Designing a nanobody against a DUF2384 domain-containing protein

The starting design is a 122-residue nanobody that rests all three of its binding loops, CDR1, CDR2 and CDR3, on a patch of helices and loops in its target, a DUF2384 domain-containing protein from an Actinomycetes bacterium. Every structure and outcome here is a prediction drawn from a computed interface, not a measurement.

Target sequence: MVRKGQVVSARTAAAVSKAALRASEYLGLKQKEFAQIVGVSPTKVSHLWAADYQLNSSIKSERENSILFIRLFKSLDAVLSDKEAARVWLRGENTALGDSPFNLIQSIEGLVHVVNYLESQQRQMDQ

Starting nanobody: QVQLQESGGGLVQAGDSLRLSCTTSGSTSGIISMGWFRQAPGEEREFGASIVGRRTTNYADSVKGRFTISRDNAKNTVYLQMNSLKAEDTAVYYCAANRGIPLRNIRGYDYWGQGTQVTVSS

Predicted structure:
């Protein structure tokens, strides 16, 4: 079976990488924590900051995790509009989620769960 | 353990204003959501207002435009400014808090004060 992989434009890969890095810095994540969340090896993550590597759409897990992480940030920012509150929320215990959001997003299953939660809350906002 | 203490309730005339305060103490690390709920005699406790972070607020339709929730982080205190009070606003007002983002959902608030009575006479 021929591997289905289409070359994503360098412009699109750069945009995903840039958005994910901005979200990571906004949320106060260390490079190691970011790497775990998006599924990138520690070696690759240092190259992202040096602009020597871009999140590759042909590596499905990196792209999907990065897009979910960006969705997490956008929904969280829409709900809180408060950088310090976002950082506190991320690492605090959360009865509705059953664990801290930070612990949950260490796995793809937990990342999806937290994104669904935040997007649901965003839809309920009175703004 | 988080403790919430309301104050500022009392008896006022319709059309008057009143300001409620709620001070948090104890293990307050991570409390990002605060809200005010109210319960009239014989009624279910209902959402009034919430604040998430410093400035993101939500209001019940019945109080929108008349009530303002605000927060003073230096004092660990949230306020409810109640203007143009009506007899229908007579209730026990409860402060509530959470580490999540429950918004209007009463079951999403883990910590509660004892309540303060507000009575509005005509």
């Amino acid at each position: 079976m021929v591997r289905k992989g289409q070359v994503v434009s360098a412009r699109t890969a750069a945009a995903v990488s840039k958005a994910a890095l901005r979200a990571s810095e906004y949320l106060g994540l260390k490079q190691k924590e970011f790497a775990q969340i998006v599924g990138v090896s520690p070696t690759k993550v240092s190259h992202l900051w040096a602009a020597d590597y871009q999140l590759n759409s042909s590596i499905k897990s990196e792209r999907e995790n990065s897009i979910l992480f960006i969705r997490l940030f956008k929904s969280l920012d829409a709900v809180l509009s408060d950088k310090e509150a976002a950082r506190v929320w991320l690492r605090g215990e959360n009865t509705a989620l059953g664990d801290s959001p930070f612990n949950l997003i260490q796995s793809i299953e937990g990342l999806v769960h937290v994104v669904n939660y935040l997007e649901s809350q965003q839809r309920q906002m009175d703004q | 353990q988080v403790q919430l203490q309301e104050s500022g309730g009392g008896l006022v005339q319709a059309g008057d204003s009143l300001r409620l305060s709620c001070t948090t103490s104890g293990s307050t690390s991570g409390i990002i959501s605060m809200g005010w709920f109210r319960q009239a005699p014989g009624e279910e406790r209902e959402f009034g207002a919430s604040i998430v972070g410093r400035r993101t607020t939500n209001y019940a339709d019945s109080v929108k435009g008349r009530f303002t929730i605000s927060r003073d982080n230096a004092k660990n205190t949230v306020y409810l400014q109640m203007n143009s009070l009506k007899a229908e606003d007579t209730a026990v007002y409860y402060c509530a808090a959470n580490r999540g983002i429950p918004l209007r959902n009463i079951r999403g608030y883990d910590y509660w004060g004892q309540g303060t009575q507000v009575t509005v006479s005509s």

Residues are numbered sequentially along each chain, not by an antibody scheme. In CDR1, Ile32 lies against target Ala85, Val88 and Trp89. In CDR2, Val52 meets target Leu80, Thr56 hydrogen-bonds to that leucine's backbone, and Arg54 makes a backbone hydrogen bond with target Asp82. In CDR3, Ile101 nestles against target Val79, Leu80 and Trp89, with backbone hydrogen bonds to target Tyr117 and Gln121. From the same loop, Leu103 covers target Gln121 and Met125, and Asp110 hydrogen-bonds to target Thr95. Each variant is built on, and compared with, the best design so far, called the baseline.

1. What happens with G30S in CDR1 and L103G in CDR3? Prediction: The variant ranks worse and is set aside. Gly103 has no side chain to cover target Gln121 and Met125, and binder Ile101 loses its backbone bond to Gln121, although binder Asp110 gains contact with target Thr95. Position 30 only grazes target Val88 either way, so the missing leucine is the likelier cause.

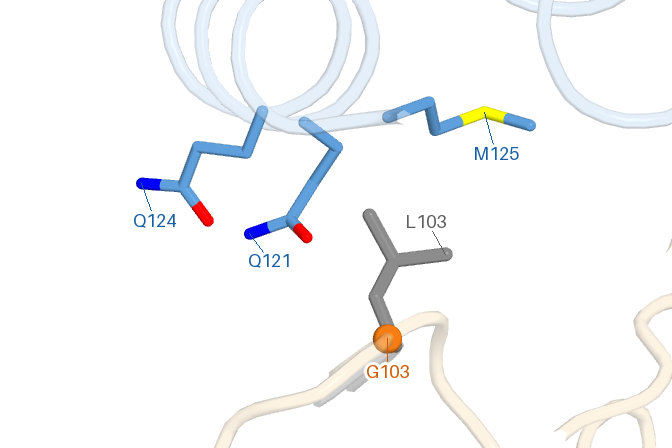
L103G beside target Gln121, Gln124 and Met125, with the old side chain in gray, the new in orange and target residues in blue. These views use one predicted model apiece and draw its polar contacts as dashes; a bond that most other predictions lack is treated as absent in the text.

2. How does G53K in CDR2 fare? Prediction: It is predicted to impair binding greatly and is dropped. Gly53 sits just within reach of target Asp82 and Ala85, whereas the lysine variant cannot be placed reliably on the target. A long side chain may not fit here, even with an opposite charge nearby.

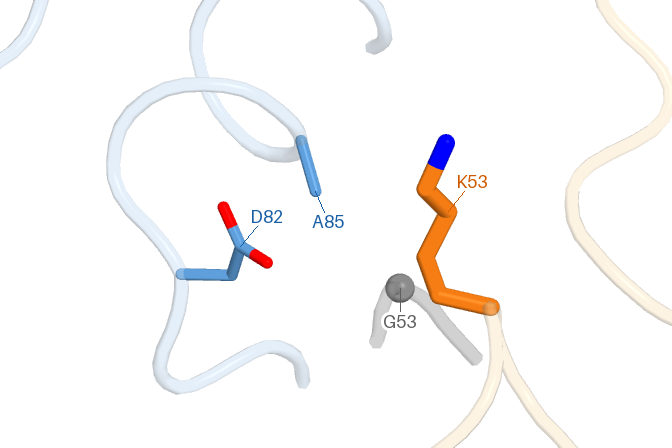
G53K near target Asp82 and Ala85.

3. What do N58L in CDR2 and N98G in CDR3 do together? Prediction: They rank better, and both enter the baseline. Asn58 only brushes target Met125, but leucine settles against it, a natural pairing of nonpolar side chains. Binder Arg54 adds contact with target Asp82, and binder Thr56 bonds to the backbone of target Val79. Position 98 makes no lasting target contact in either form, though this variant alone cannot divide the credit.

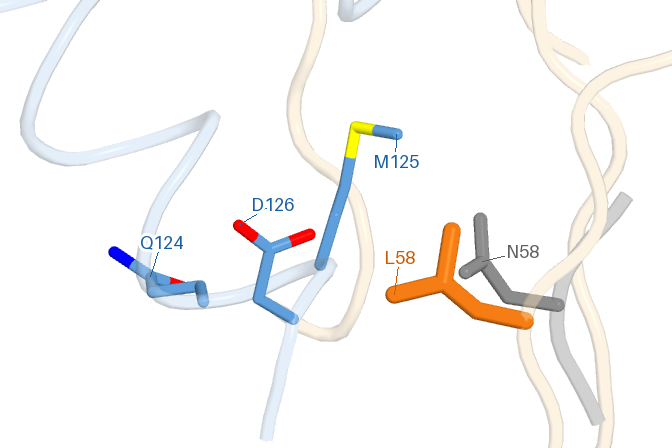
N58L with target Gln124, Met125 and Asp126.

4. What if L58N restores the asparagine while Gly98 stays? Prediction: The reversal ranks worse, so Leu58 remains. Contact with target Met125 fades, and binder Ile101 loses its backbone bond to target Tyr117. This isolates a contribution from the leucine, probably through covering the methionine.

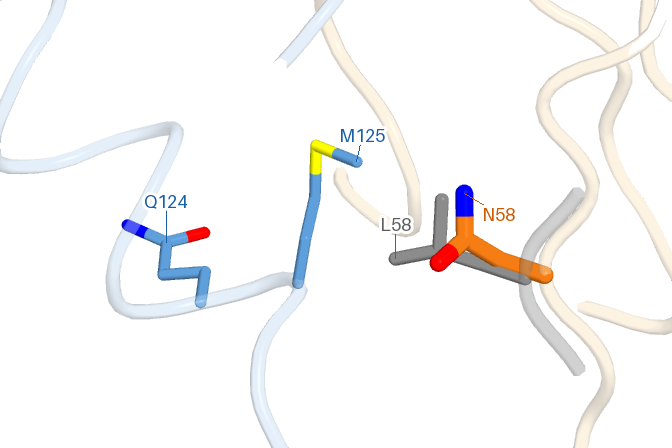
L58N beside target Gln124 and Met125.

5. What follows from G100D in CDR3? Prediction: The mutation is predicted to improve binding and is carried forward. Glycine merely skims target Trp89 and Asn94. Aspartate hydrogen-bonds to both and to target Tyr117, against which it also rests. Its carboxylate suits these hydrogen-bond donors, and the gain plausibly comes from engaging a surface that glycine leaves mostly unused. Next door, binder Ile101 trades contact with target Trp89 for Gln121 and gives up its backbone bond to Tyr117.

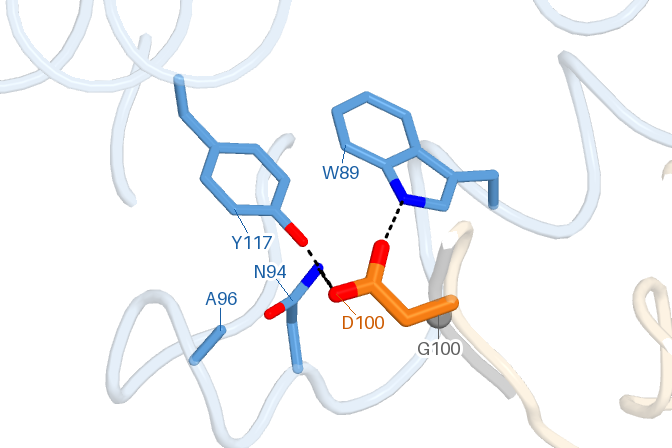
G100D among target Trp89, Asn94, Ala96 and Tyr117.

6. Does R55K in CDR2 make a difference? Prediction: The ranking is about the same, and the baseline keeps Arg55. Arginine has only glancing contact with target Ser81, and lysine has no persistent partner. The swap preserves the positive charge and seems to sacrifice little.

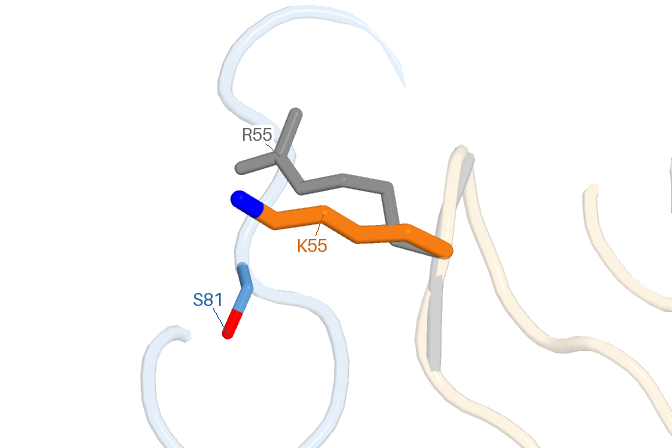
R55K near target Ser81.

7. What comes of adding a negative charge to CDR1 with G30D? Prediction: Predicted binding is essentially unchanged, so Gly30 stays. Both residues only graze target Val88, which suggests that this position lies at a tolerant edge of the interface.

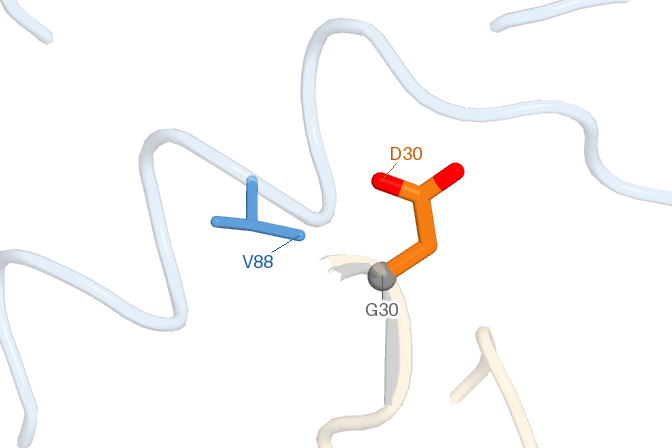
G30D near target Val88.

8. How do two aromatic rings, V52F in CDR2 and D100F in CDR3, affect the design? Prediction: The variant ranks about level with the baseline and is not adopted. Phe100 exchanges the aspartate's hydrogen bonds for close contact with target Asn94 and Ala96. Phe52 loses valine's snug fit on target Leu80, only brushing it and Met125. Binder Leu58 comes off Met125, and binder Ile101 shifts from target Gln121 to Trp89. The new contacts may offset the losses, but neither mutation is tested alone.

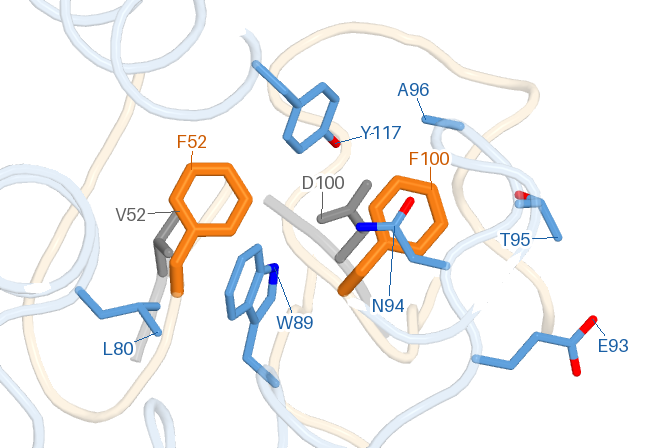
D100F and V52F with target residues including Leu80, Trp89, Asn94, Ala96 and Tyr117.

9. What is the effect of shortening a CDR3 side chain with L103V? Prediction: It is predicted to impair binding, and Leu103 is retained. Valine meets the same target residues as leucine, Gln121, Gln124 and Met125, while binder Ile101 again shifts from target Gln121 to Trp89. These contacts do not clearly explain the loss. Leucine's longer reach may simply fit this stretch of helix more closely.

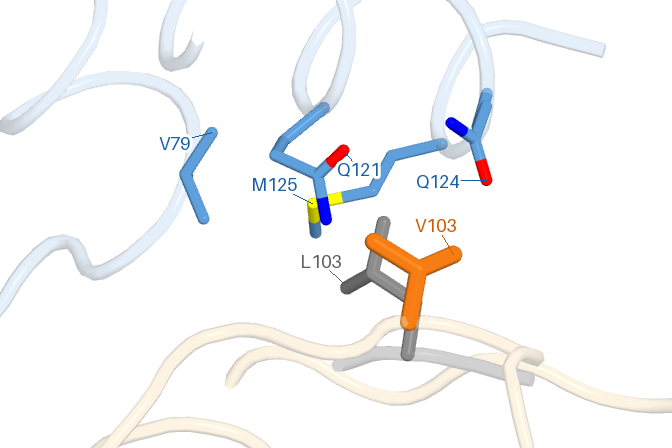
L103V with target Val79, Gln121, Gln124 and Met125.

10. Where do V52I in CDR2 and P102S in CDR3 leave the design? Prediction: Its rank hardly moves, and neither is kept. Ile52 meets target Leu80 more lightly than valine does, and Ser102 loses proline's faint contact with target Gln121. Binder Ile101 makes the same shift toward target Trp89, so that shift alone is a poor guide to the outcome.

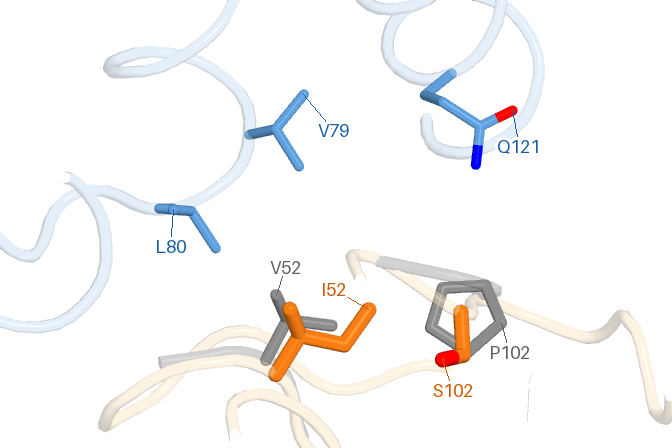
V52I and P102S near target Val79, Leu80 and Gln121.

11. What about R104N in CDR3? Prediction: This variant ranks worse, leaving Arg104 in place. Arginine hydrogen-bonds to the backbone of target Gln124, a residue that asparagine scarcely reaches. Asparagine can also donate hydrogen bonds, so length is probably what it lacks. Binder Leu58 also loses its hold on target Met125, and binder Ile101 shifts as before.

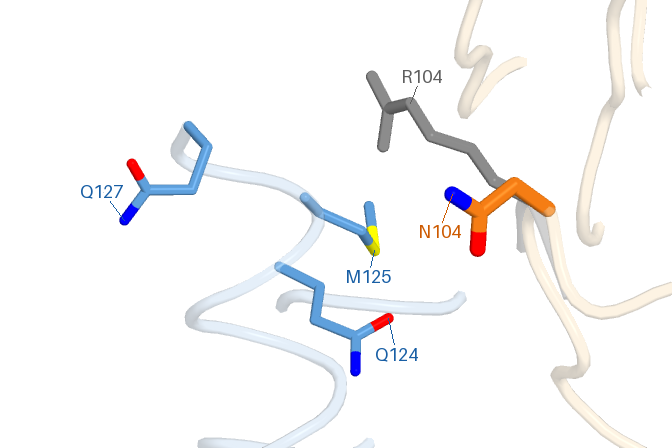
R104N beside target Gln124, Met125 and Gln127.

12. What results when L58N in CDR2 is paired with G98D in CDR3? Prediction: The pair ranks far worse and is discarded. Asn58 again makes little contact with target Met125, and binder Thr56 and Arg104 lose their bonds to the target backbone at Val79 and Gln124. The drop exceeds that of L58N alone on an earlier baseline, hinting that Asp98 adds harm. It has no stable target contact, so it may act through the shape of the loop.

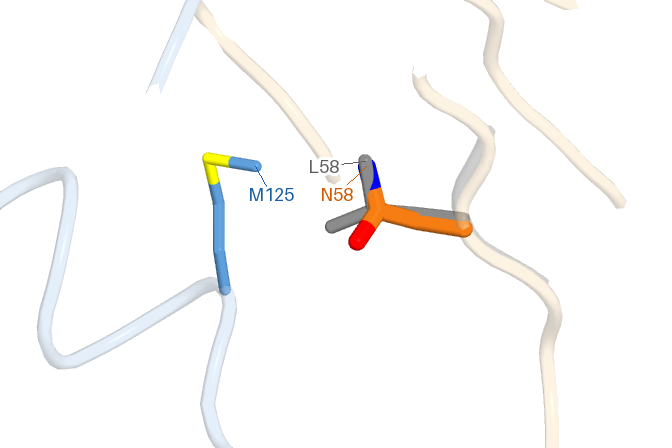
L58N next to target Met125.

13. How does the design respond to two serines, G30S in CDR1 and G98S in CDR3? Prediction: Together they are predicted to improve binding, and both join the baseline. Ser30 grazes target Val88 just as glycine does, and position 98 still has no regular target partner, so the contacts leave the gain unexplained. Serine is less flexible than glycine and might steady the loops, but neither mutation can be credited separately.

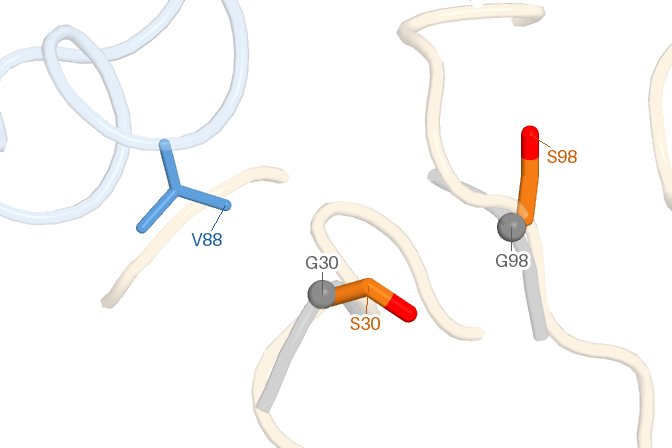
G30S and G98S, shown with target Val88.

14. What does a larger side chain do in CDR3, with I101Y? Prediction: It ranks far worse, and Ile101 stays. Tyrosine keeps the contacts with target Val79 and Gln121, including the backbone bond, and gains Trp89 and Leu118 while losing Leu80. Elsewhere, binder Arg54 loses its backbone bond with target Asp82, and binder Leu58 and Leu103 come away from target Met125 and Gln121, respectively. The bulky ring appears to win local contacts at the expense of the wider fit.

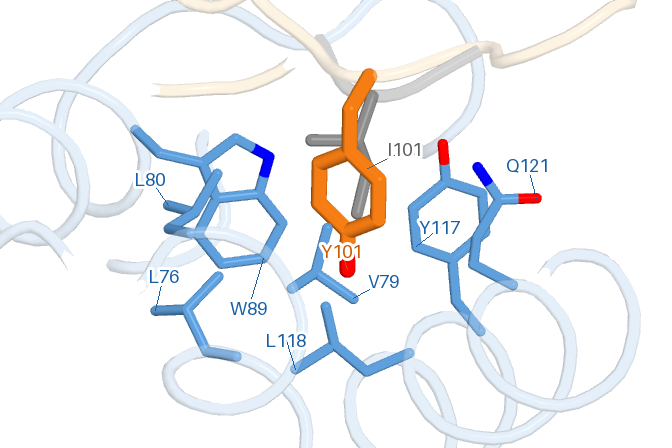
I101Y among target Leu76, Val79, Leu80, Trp89, Tyr117, Leu118 and Gln121.

15. What if R99L and D100S replace neighboring charges in CDR3? Prediction: The combination is predicted to impair binding severely and is not kept. Arg99 forms a salt bridge with target Glu93, which uncharged leucine only brushes. Ser100 retains just a light touch on target Asn94 in place of the bonds to Trp89, Asn94 and Tyr117. Either loss could matter, and unlike Phe100, serine offers no new close contact in return.

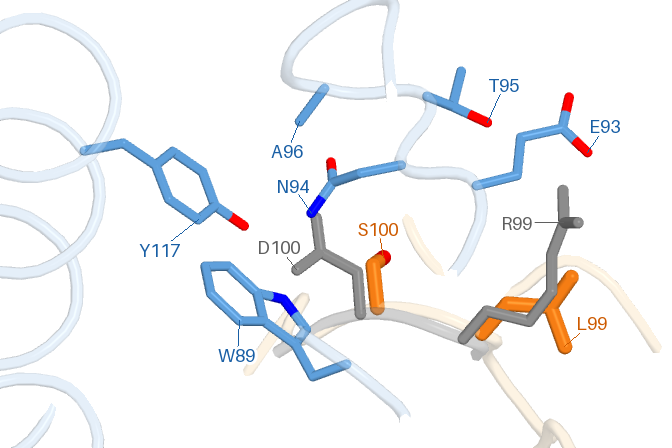
D100S and R99L with target Trp89, Glu93, Asn94, Thr95, Ala96 and Tyr117.

16. How does N105G in CDR3 turn out? Prediction: It ranks about the same, and Asn105 remains. Neither residue holds a consistent contact with the target, which probably explains why removing the side chain matters so little.

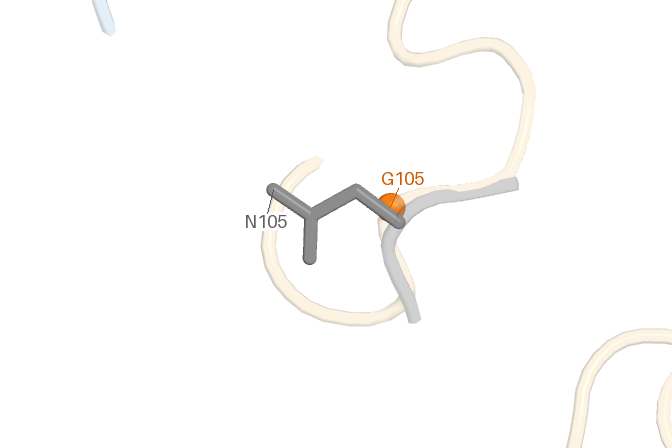
N105G, with no target residue close enough to be drawn.

The best design overall is variant 13, which carries G30S, N58L, N98S and G100D relative to the start. It ranks far better than the starting nanobody, and its interface is modelled with confidence.

Final sequence: QVQLQESGGGLVQAGDSLRLSCTTSGSTSSIISMGWFRQAPGEEREFGASIVGRRTTLYADSVKGRFTISRDNAKNTVYLQMNSLKAEDTAVYYCAASRDIPLRNIRGYDYWGQGTQVTVSS

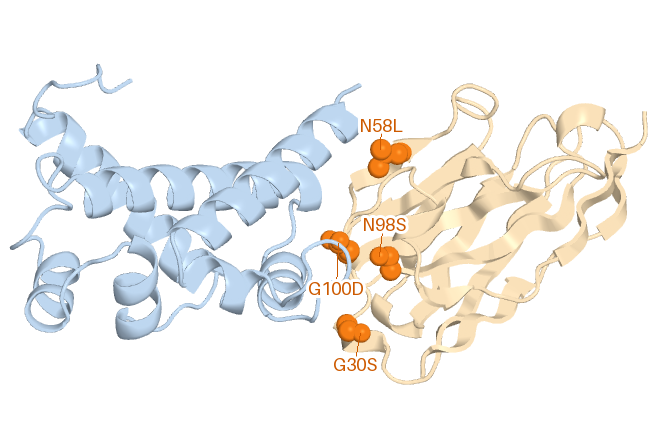
The whole final complex, with the target in pale blue, the binder in pale orange and side chains that differ from the start as orange spheres.

For this target, the predictions favor medium-sized aliphatic side chains on its nonpolar surfaces: binder Ile101 on target Val79 and Leu80, Leu58 on target Met125, and Leu103 along target Gln121, Gln124 and Met125. Binder Ile32, never varied, covers target Ala85, Val88 and Trp89.

They also favor well-matched polar partners. Binder Asp100 bonds to target Trp89, Asn94 and Tyr117, although phenylalanine is tolerated there alongside V52F. Binder Arg99 pairs with target Glu93, and the long Arg104 reaches the target backbone at Gln124. In CDR2, Arg54 and Thr56 add hydrogen bonds to target Asp82 and Val79. Serines at binder positions 30 and 98 are favored as a pair, while positions 55 and 105 tolerate the changes tried.

The changes to the binder that the predictions discourage are lysine at 53, tyrosine at 101, smaller side chains at 103, and asparagine at 58 or 104. They also argue against combining Asp98 with Asn58, and against replacing Arg99 and Asp100 together with leucine and serine.